User: A tryptophan sits on a helix at the binding site of this target, a DUF4376 domain-containing protein from Nitrobacteraceae. How does a 71-residue minibinder fit around it?

Target sequence: MRYNPLDWYWLADDGRVYSSAQQARVPDDDAAWLVRQGSGAWTPWPRDEAGEQTDAALQWVLAPYGLFVDLLAYAADARWRREVGGITVAGVSVATDDRSKQMIIGARIAADADSNWSTSWVAADGSIVPVNATTIIAISDAVQAHVNDCFTAYALVKADIDSGEITTIAEIDAAFAA

Starting binder: VGEIDPDMSEEEAIEQLREAAEEYGVDFSEFFDENGRLKAAPISRFFARHFRKSPNRNLADLYIYLLSFMR

Folding the sequences together gives this model.
């Protein structure tokens, strides 16, 4: 059977089974798993340096493919992707990656000290937009609100994962899309 | 270690492991038992140690592929 990391199974000695297609644990009596087990389309669960078959060891081989061993790891990444994905403020596309956030803070400080401050700002879409002190303060405030909203959404998603209300990556994606 | 061909033989995977061991200065013979079979523990320690230093797709694929021969 041909190895495919996007549609594969890992089996631990204690009977734990992970499905990469579902990015989740599956029961050891799962019908799709039993078919793949019979065809040899699975790999032993990886071991850490101590020899233990841990979620961390599995995560190491999953990470290069953008796959996650559990829903909380997926949710943390989804929150980060939303955080750094940019926002629109008063018709201006604003990048929100870590470097852009630092530059916005620096510009906010300058604008706070000089009400006549202005610049030519490179928007997220590559356009050059004149930005004055009032506008950069509004942008800074919107970026702060956006980051807070991402962590608020993450906290709700985490609570729903912990309670069992969210059980799939599709439900996580839907929660962050709102 | 180069790109892993999903259709490569066990012998080809073992050659990739030899290349990796040589690159990292590890004694290749330590990965085999007295019958010439792959030993899971030394292999797992090798990959666990080197994933932290330089995680990459080719090493992950090689490790997963080698594990398939050790079940």
């Amino acid at each position: 059977m041909r190895y495919n990391p996007l549609d594969w199974y890992w089996l631990a000695d204690d009977g734990r089974v992970y499905s990469s297609a579902q990015q989740a644990r599956v029961p050891d009596d799962d019908a799709a798993w039993l078919v793949r087990q019979g065809s040899g389309a699975w790999t032993p669960w990886p071991r850490d340096e101590a020899g233990e078959q841990t979620d961390a060891a599995l995560q190491w081989v999953l990470a290069p493919y953008g796959l996650f061993v559990d829903l909380l790891a997926y949710a943390a990444d989804a929150r980060w992707r939303r955080e750094v994905g940019g926002i629109t403020v008063a018709g201006v596309s604003v990048a929100t990656d870590d470097r852009s956030k630092q530059m916005i803070i620096g510009a906010r400080i300058a604008a706070d000290a000089d009400s006549n401050w202005s610049t030519s700002w490179v928007a997220a879409d590559g356009s050059i937009v004149p930005v004055n002190a009032t506008t950069i303060i509004a942008i800074s405030d919107a970026v702060q609100a956006h980051v807070n909203d991402c962590f608020t959404a993450y906290a709700l998603v985490k609570a729903d994962i912990d309670s069992g209300e969210i059980t799939t990556i599709a439900e996580i994606d839907a929660a962050f899309a709102a | 270690v180069g790109e892993i061909d999903p259709d490569m033989s066990e012998e080809e995977a073992i050659e990739q492991l030899r290349e990796a061991a040589e690159e990292y200065g590890v004694d290749f013979s330590e990965f085999f038992d007295e019958n010439g079979r792959l030993k899971a523990a030394p292999i797992s320690r090798f990959f666990a140690r080197h994933f932290r230093k330089s995680p990459n797709r080719n090493l992950a694929d090689l490790y997963i592929y080698l594990l398939s021969f050790m079940r």

Reply: The structures and binding changes described here are computed predictions, not experimental observations. That tryptophan, target Trp60, forms a largely nonpolar patch with Val61, Pro64 and Tyr65. Nearby target loops offer backbone groups and charged side chains, including Arg2 and Glu49. The binder meets this surface mainly through its second and third helices.

User: What does p.Arg57Pro do to the starting binder?

Reply: It ranks far worse. Binder Arg57, in helix 3, lies against target Pro64 and Tyr65 and hydrogen-bonds to the tyrosine. The variant has no reliable predicted placement. Proline cannot donate that bond and tends to disturb helices, either of which could contribute.

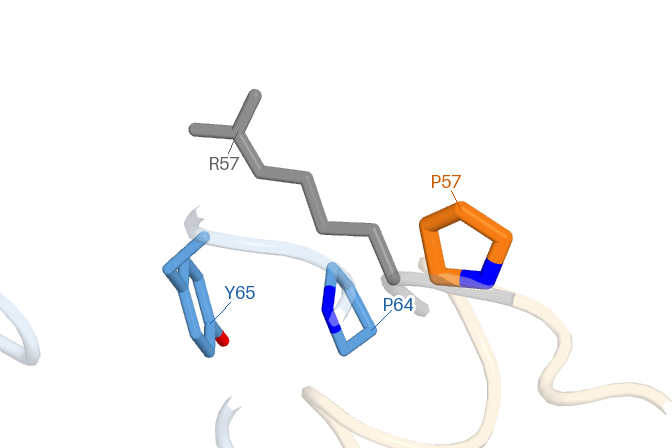
The p.Arg57Pro substitution beside target Pro64 and Tyr65, with the old side chain gray, the new one orange and target residues blue. Only one of the repeated predictions is pictured each time, with dashes for its possible hydrogen bonds; the text follows the consensus of the predictions, so the two can differ.

User: What about p.Arg71Val?

Reply: This also ranks far worse than the start. Arg71, at the binder's C-terminus, hydrogen-bonds to the backbone of target Gly40 and Trp42 and rests against both residues and Pro44. With valine, the binding arrangement is uncertain. A short, nonpolar side chain cannot make those bonds, so an anchor is probably lost.

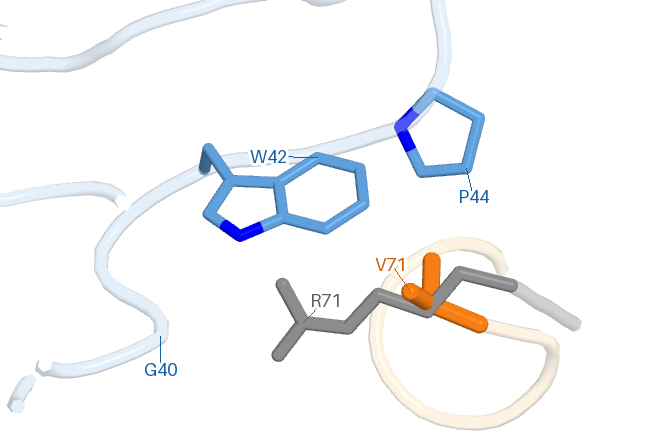
The p.Arg71Val substitution with target Gly40, Trp42 and Pro44.

User: How does p.Ala48Gln/p.Ile64Leu fare?

Reply: The pair ranks far worse. Binder Ala48, in helix 2, touches target Asp48 and Glu49, while Ile64, in helix 3, meets target Tyr3, Thr43 and Val61. Neither replacement has dependable contacts, and this step alone cannot separate their effects.

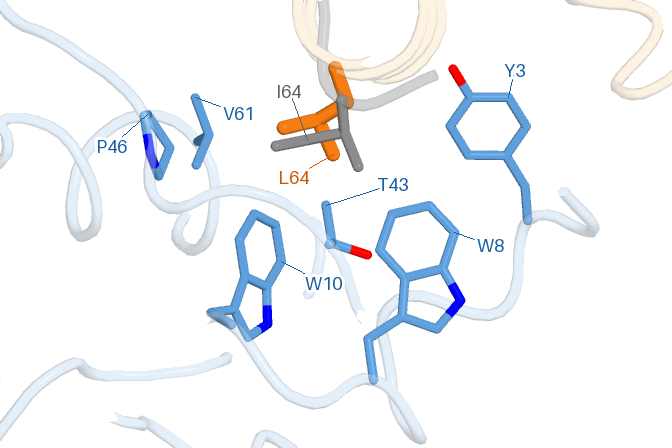
The p.Ile64Leu substitution among target residues including Tyr3, Thr43 and Val61.

User: And p.Arg57Trp/p.Arg71Val?

Reply: It ranks far worse than the start. Both arginines give up their hydrogen-bonding guanidinium groups, and no trustworthy complex emerges. Since p.Arg71Val is very damaging alone, this says little about tryptophan at binder position 57.

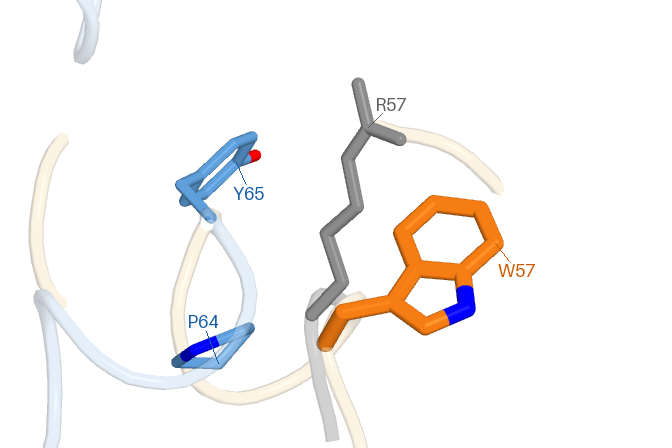
The p.Arg57Trp substitution near target Pro64 and Tyr65, with the variant laid onto the earlier design's pose.

User: What happens with p.Ala60Leu?

Reply: The ranking is about the same, so the start remains the best design so far. Binder Ala60, in helix 3, touches target Val61, and leucine reaches Pro64 as well. However, binder Phe51 loses contact with target Trp60 and Val61, and binder Ala48 with target Asp48. The gain on one helix may be cancelled by the losses on the other.

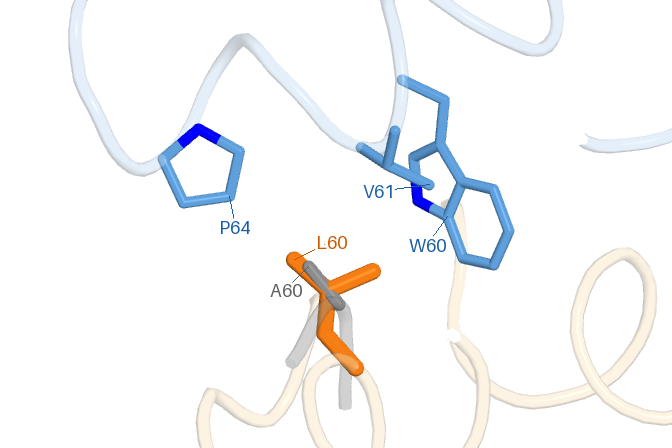
The p.Ala60Leu substitution with target Trp60, Val61 and Pro64.

User: How does p.Arg57Tyr compare?

Reply: It ranks worse. Tyrosine can pack and hydrogen-bond, but whether it keeps arginine's contacts with target Pro64 and Tyr65 is unresolved. A rigid ring may suit this spot less than a flexible, positively charged chain.

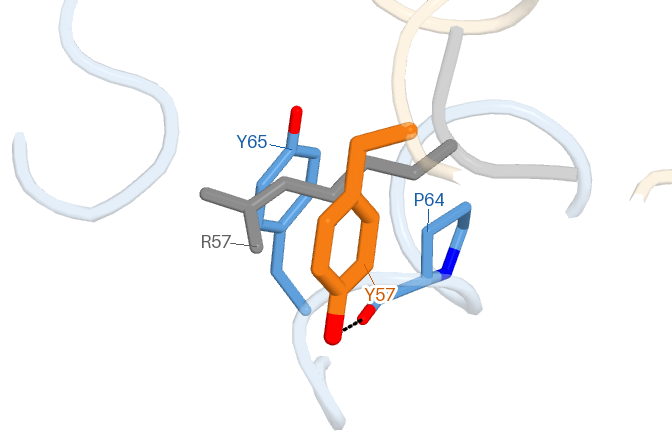
The p.Arg57Tyr substitution beside target Pro64 and Tyr65.

User: What does p.Ile64Leu do alone?

Reply: Alone it ranks far worse, so it could account for the earlier result with p.Ala48Gln. The variant cannot be placed with confidence. Leucine matches isoleucine in size but branches farther from the backbone, which suggests that shape matters beside target Tyr3, Thr43 and Val61.

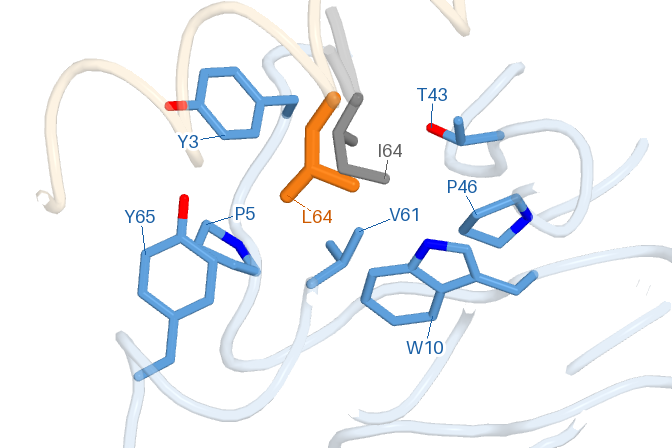
The p.Ile64Leu substitution amid target residues including Tyr3, Thr43, Pro46 and Val61.

User: And p.Ala48Leu?

Reply: That ranks worse than the start. Alanine's methyl group fits against target Asp48 and Glu49, whereas leucine's position is uncertain. A larger hydrophobic group may be hard to accommodate against this acidic loop.

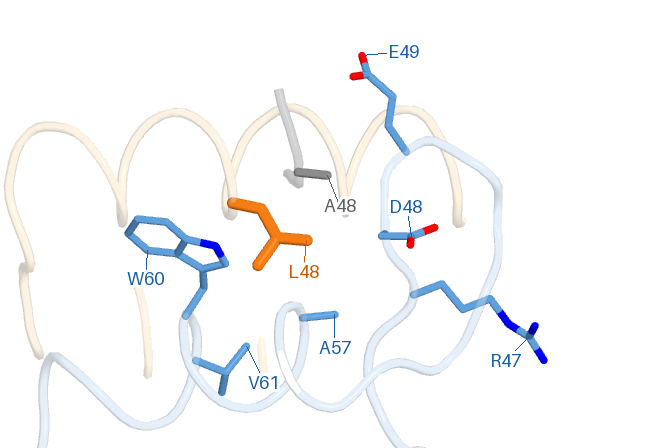
The p.Ala48Leu substitution near target residues including Asp48, Glu49 and Trp60.

User: What comes of p.Pro6Leu/p.Ile64Leu?

Reply: The combination ranks worse. Binder Pro6 originally touches target Arg2 from a loop, and neither leucine has a reliable placement. The setback is milder than with p.Ile64Leu alone, so Leu6 may compensate in part, though the contacts do not show how.

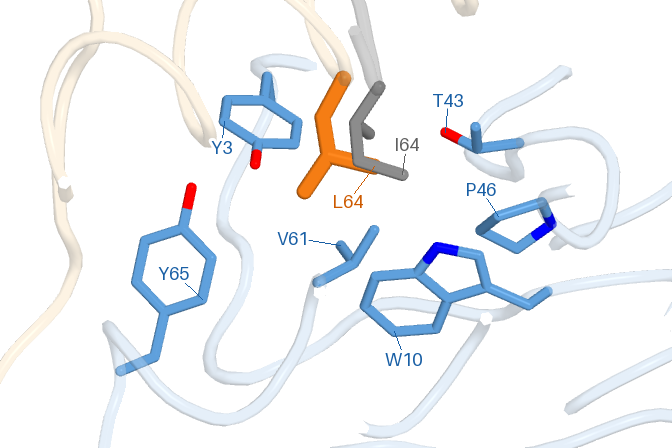
The p.Ile64Leu substitution with target residues including Tyr3, Trp10, Thr43 and Val61.

User: How about p.Arg45Tyr/p.Ala60Met?

Reply: This step ranks worse too. Binder Arg45, in helix 2, lies against target Glu49, and Ala60 against target Val61, but the new contacts are unclear. Removing a positive charge near glutamate or adding bulk near valine could each be responsible.

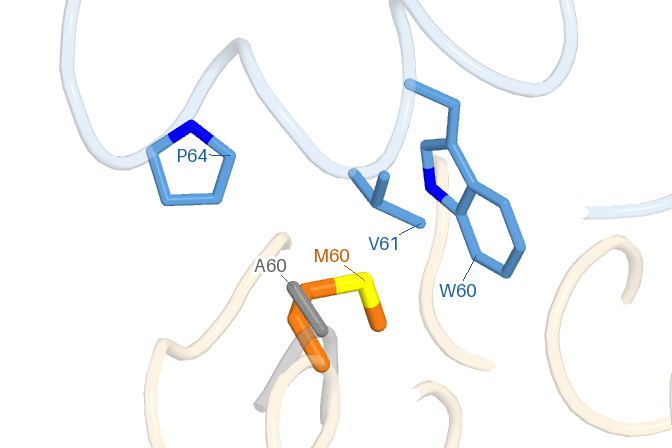
The p.Ala60Met substitution beside target Trp60, Val61 and Pro64.

User: What is the result of p.Phe51Ala/p.Asn56Ile?

Reply: It ranks far worse, leaving the start as the best design so far. Binder Phe51, in helix 2, covers target Trp60 and Val61, while loop residue Asn56 only grazes target Pro64. The variant has no convincing docked arrangement. Losing the ring plausibly costs hydrophobic packing, but neither substitution is tested alone.

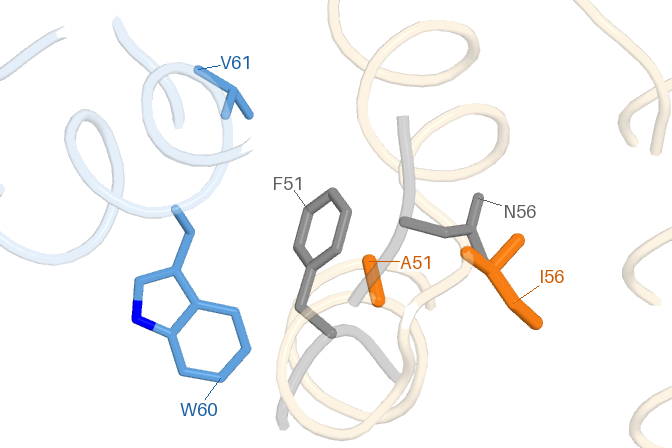
The p.Phe51Ala/p.Asn56Ile variant laid onto the earlier design's pose, with target Trp60 and Val61.

User: What does p.Ile64Thr do?

Reply: It ranks better and becomes the best design so far. Binder Thr64 keeps the contacts with target Tyr3 and Thr43 and gives up the one with Val61. Like isoleucine, and unlike leucine, threonine branches at its beta carbon, but it is smaller and more polar. The site seems to prefer that compact shape. No hydrogen bond to the target is predicted for the hydroxyl.

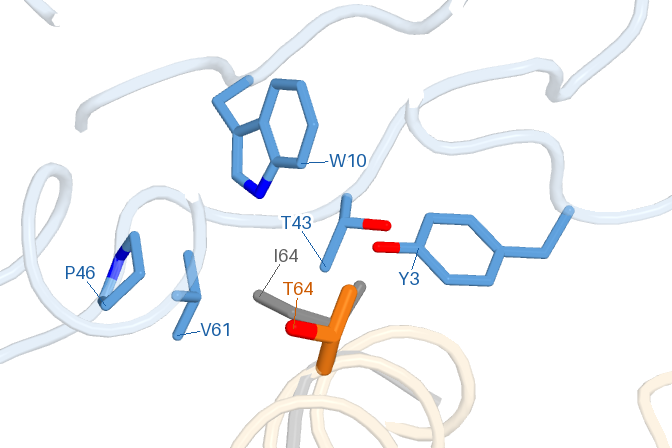
The p.Ile64Thr substitution among target Tyr3, Trp10, Thr43, Pro46 and Val61.

User: With Thr64 in place, how does p.Phe51Leu fare?

Reply: This ranks better and is carried forward. In this background binder Phe51 touches only target Trp60, and leucine preserves that contact, so an aromatic ring appears unnecessary. Elsewhere, binder Tyr63 loses contact with target Val61. These contacts do not explain the improvement.

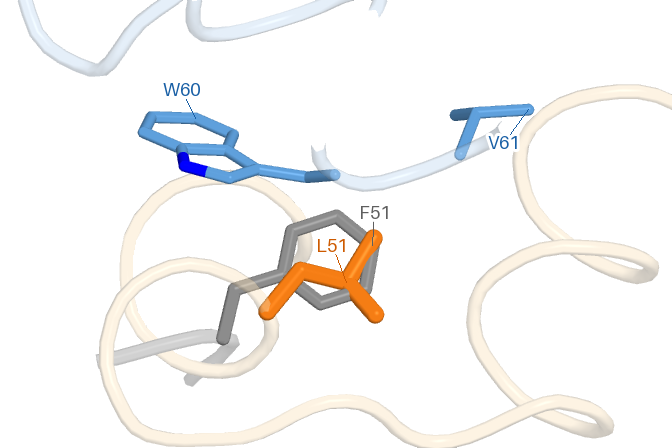
The p.Phe51Leu substitution beside target Trp60 and Val61.

User: What about adding p.Arg57Lys/p.Ser68His?

Reply: Together they rank better, and both join the best design so far. Binder Lys57 still lies along target Pro64 and Tyr65 but lacks arginine's hydrogen bond, so that bond seems dispensable here. Farther along helix 3, Ser68 only brushes target Thr43 and Pro44, whereas His68 touches target Met1 and hydrogen-bonds to the backbone of Trp42. Histidine's longer reach is a plausible benefit, though the credit cannot be divided between the two substitutions.

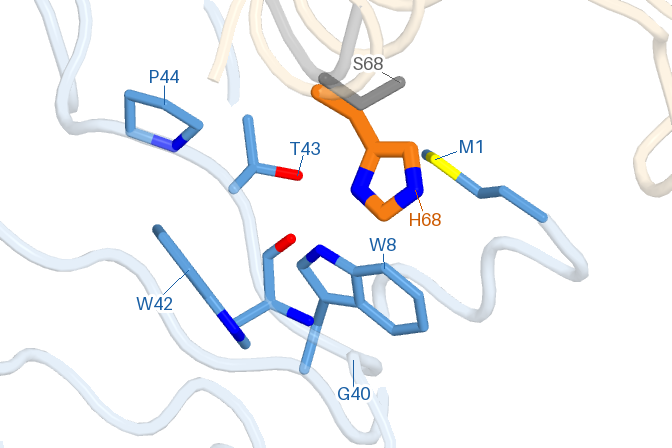
The p.Ser68His substitution with target residues including Met1, Trp42, Thr43 and Pro44.

User: And p.Ala60Val on that design?

Reply: It ranks worse, so alanine stays. Binder Val60 keeps the contact with target Val61 and adds Pro64, which binder Pro55 now touches too. The added contacts do not account for the decline, but valine's weaker helix preference might. As with leucine here, reaching more of the target brings no improvement.

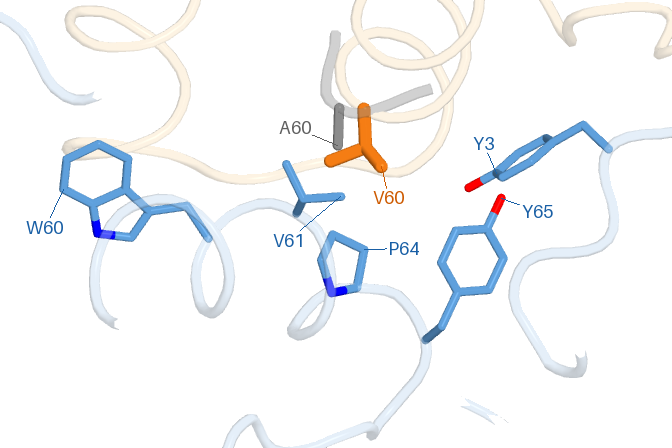
The p.Ala60Val substitution near target residues including Val61, Pro64 and Tyr65.

User: Which design ranks best overall?

Reply: The one carrying p.Phe51Leu/p.Arg57Lys/p.Ile64Thr/p.Ser68His. It ranks far better than the start, and its interface is predicted with confidence.

Final sequence: VGEIDPDMSEEEAIEQLREAAEEYGVDFSEFFDENGRLKAAPISRFFARHLRKSPNKNLADLYTYLLHFMR

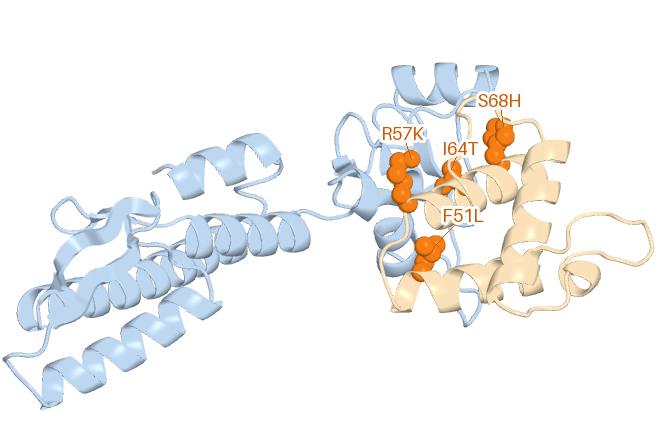
The whole final complex, with the target pale blue, the binder pale orange and side chains that differ from the start as orange spheres.

User: What does this target want from a binder?

Reply: At the target's helical patch, the predictions favor moderately sized or flexible side chains: binder Leu51 against target Trp60, Ala60 against target Val61, and a long, positively charged residue at 57 along target Pro64 and Tyr65. Toward the target's loops, they favor compact Thr64 beside target Tyr3 and Thr43, and polar side chains that reach the backbone at target Gly40 and Trp42, namely Arg71 and probably His68.

The modelled interface also retains salt bridges from binder Asp7 to target Arg2 and from binder Arg49 and Arg52 to target Glu49. Binder Asp61 hydrogen-bonds to target Tyr65, and binder Tyr63 to the backbone of target Arg47. No substitution tests these residues.

On the binder, the predictions disfavor proline or tyrosine at 57, leucine at 48 or 64, and valine at 60 or 71. Matching the local shape and keeping polar anchors appear to matter more than adding hydrophobic bulk.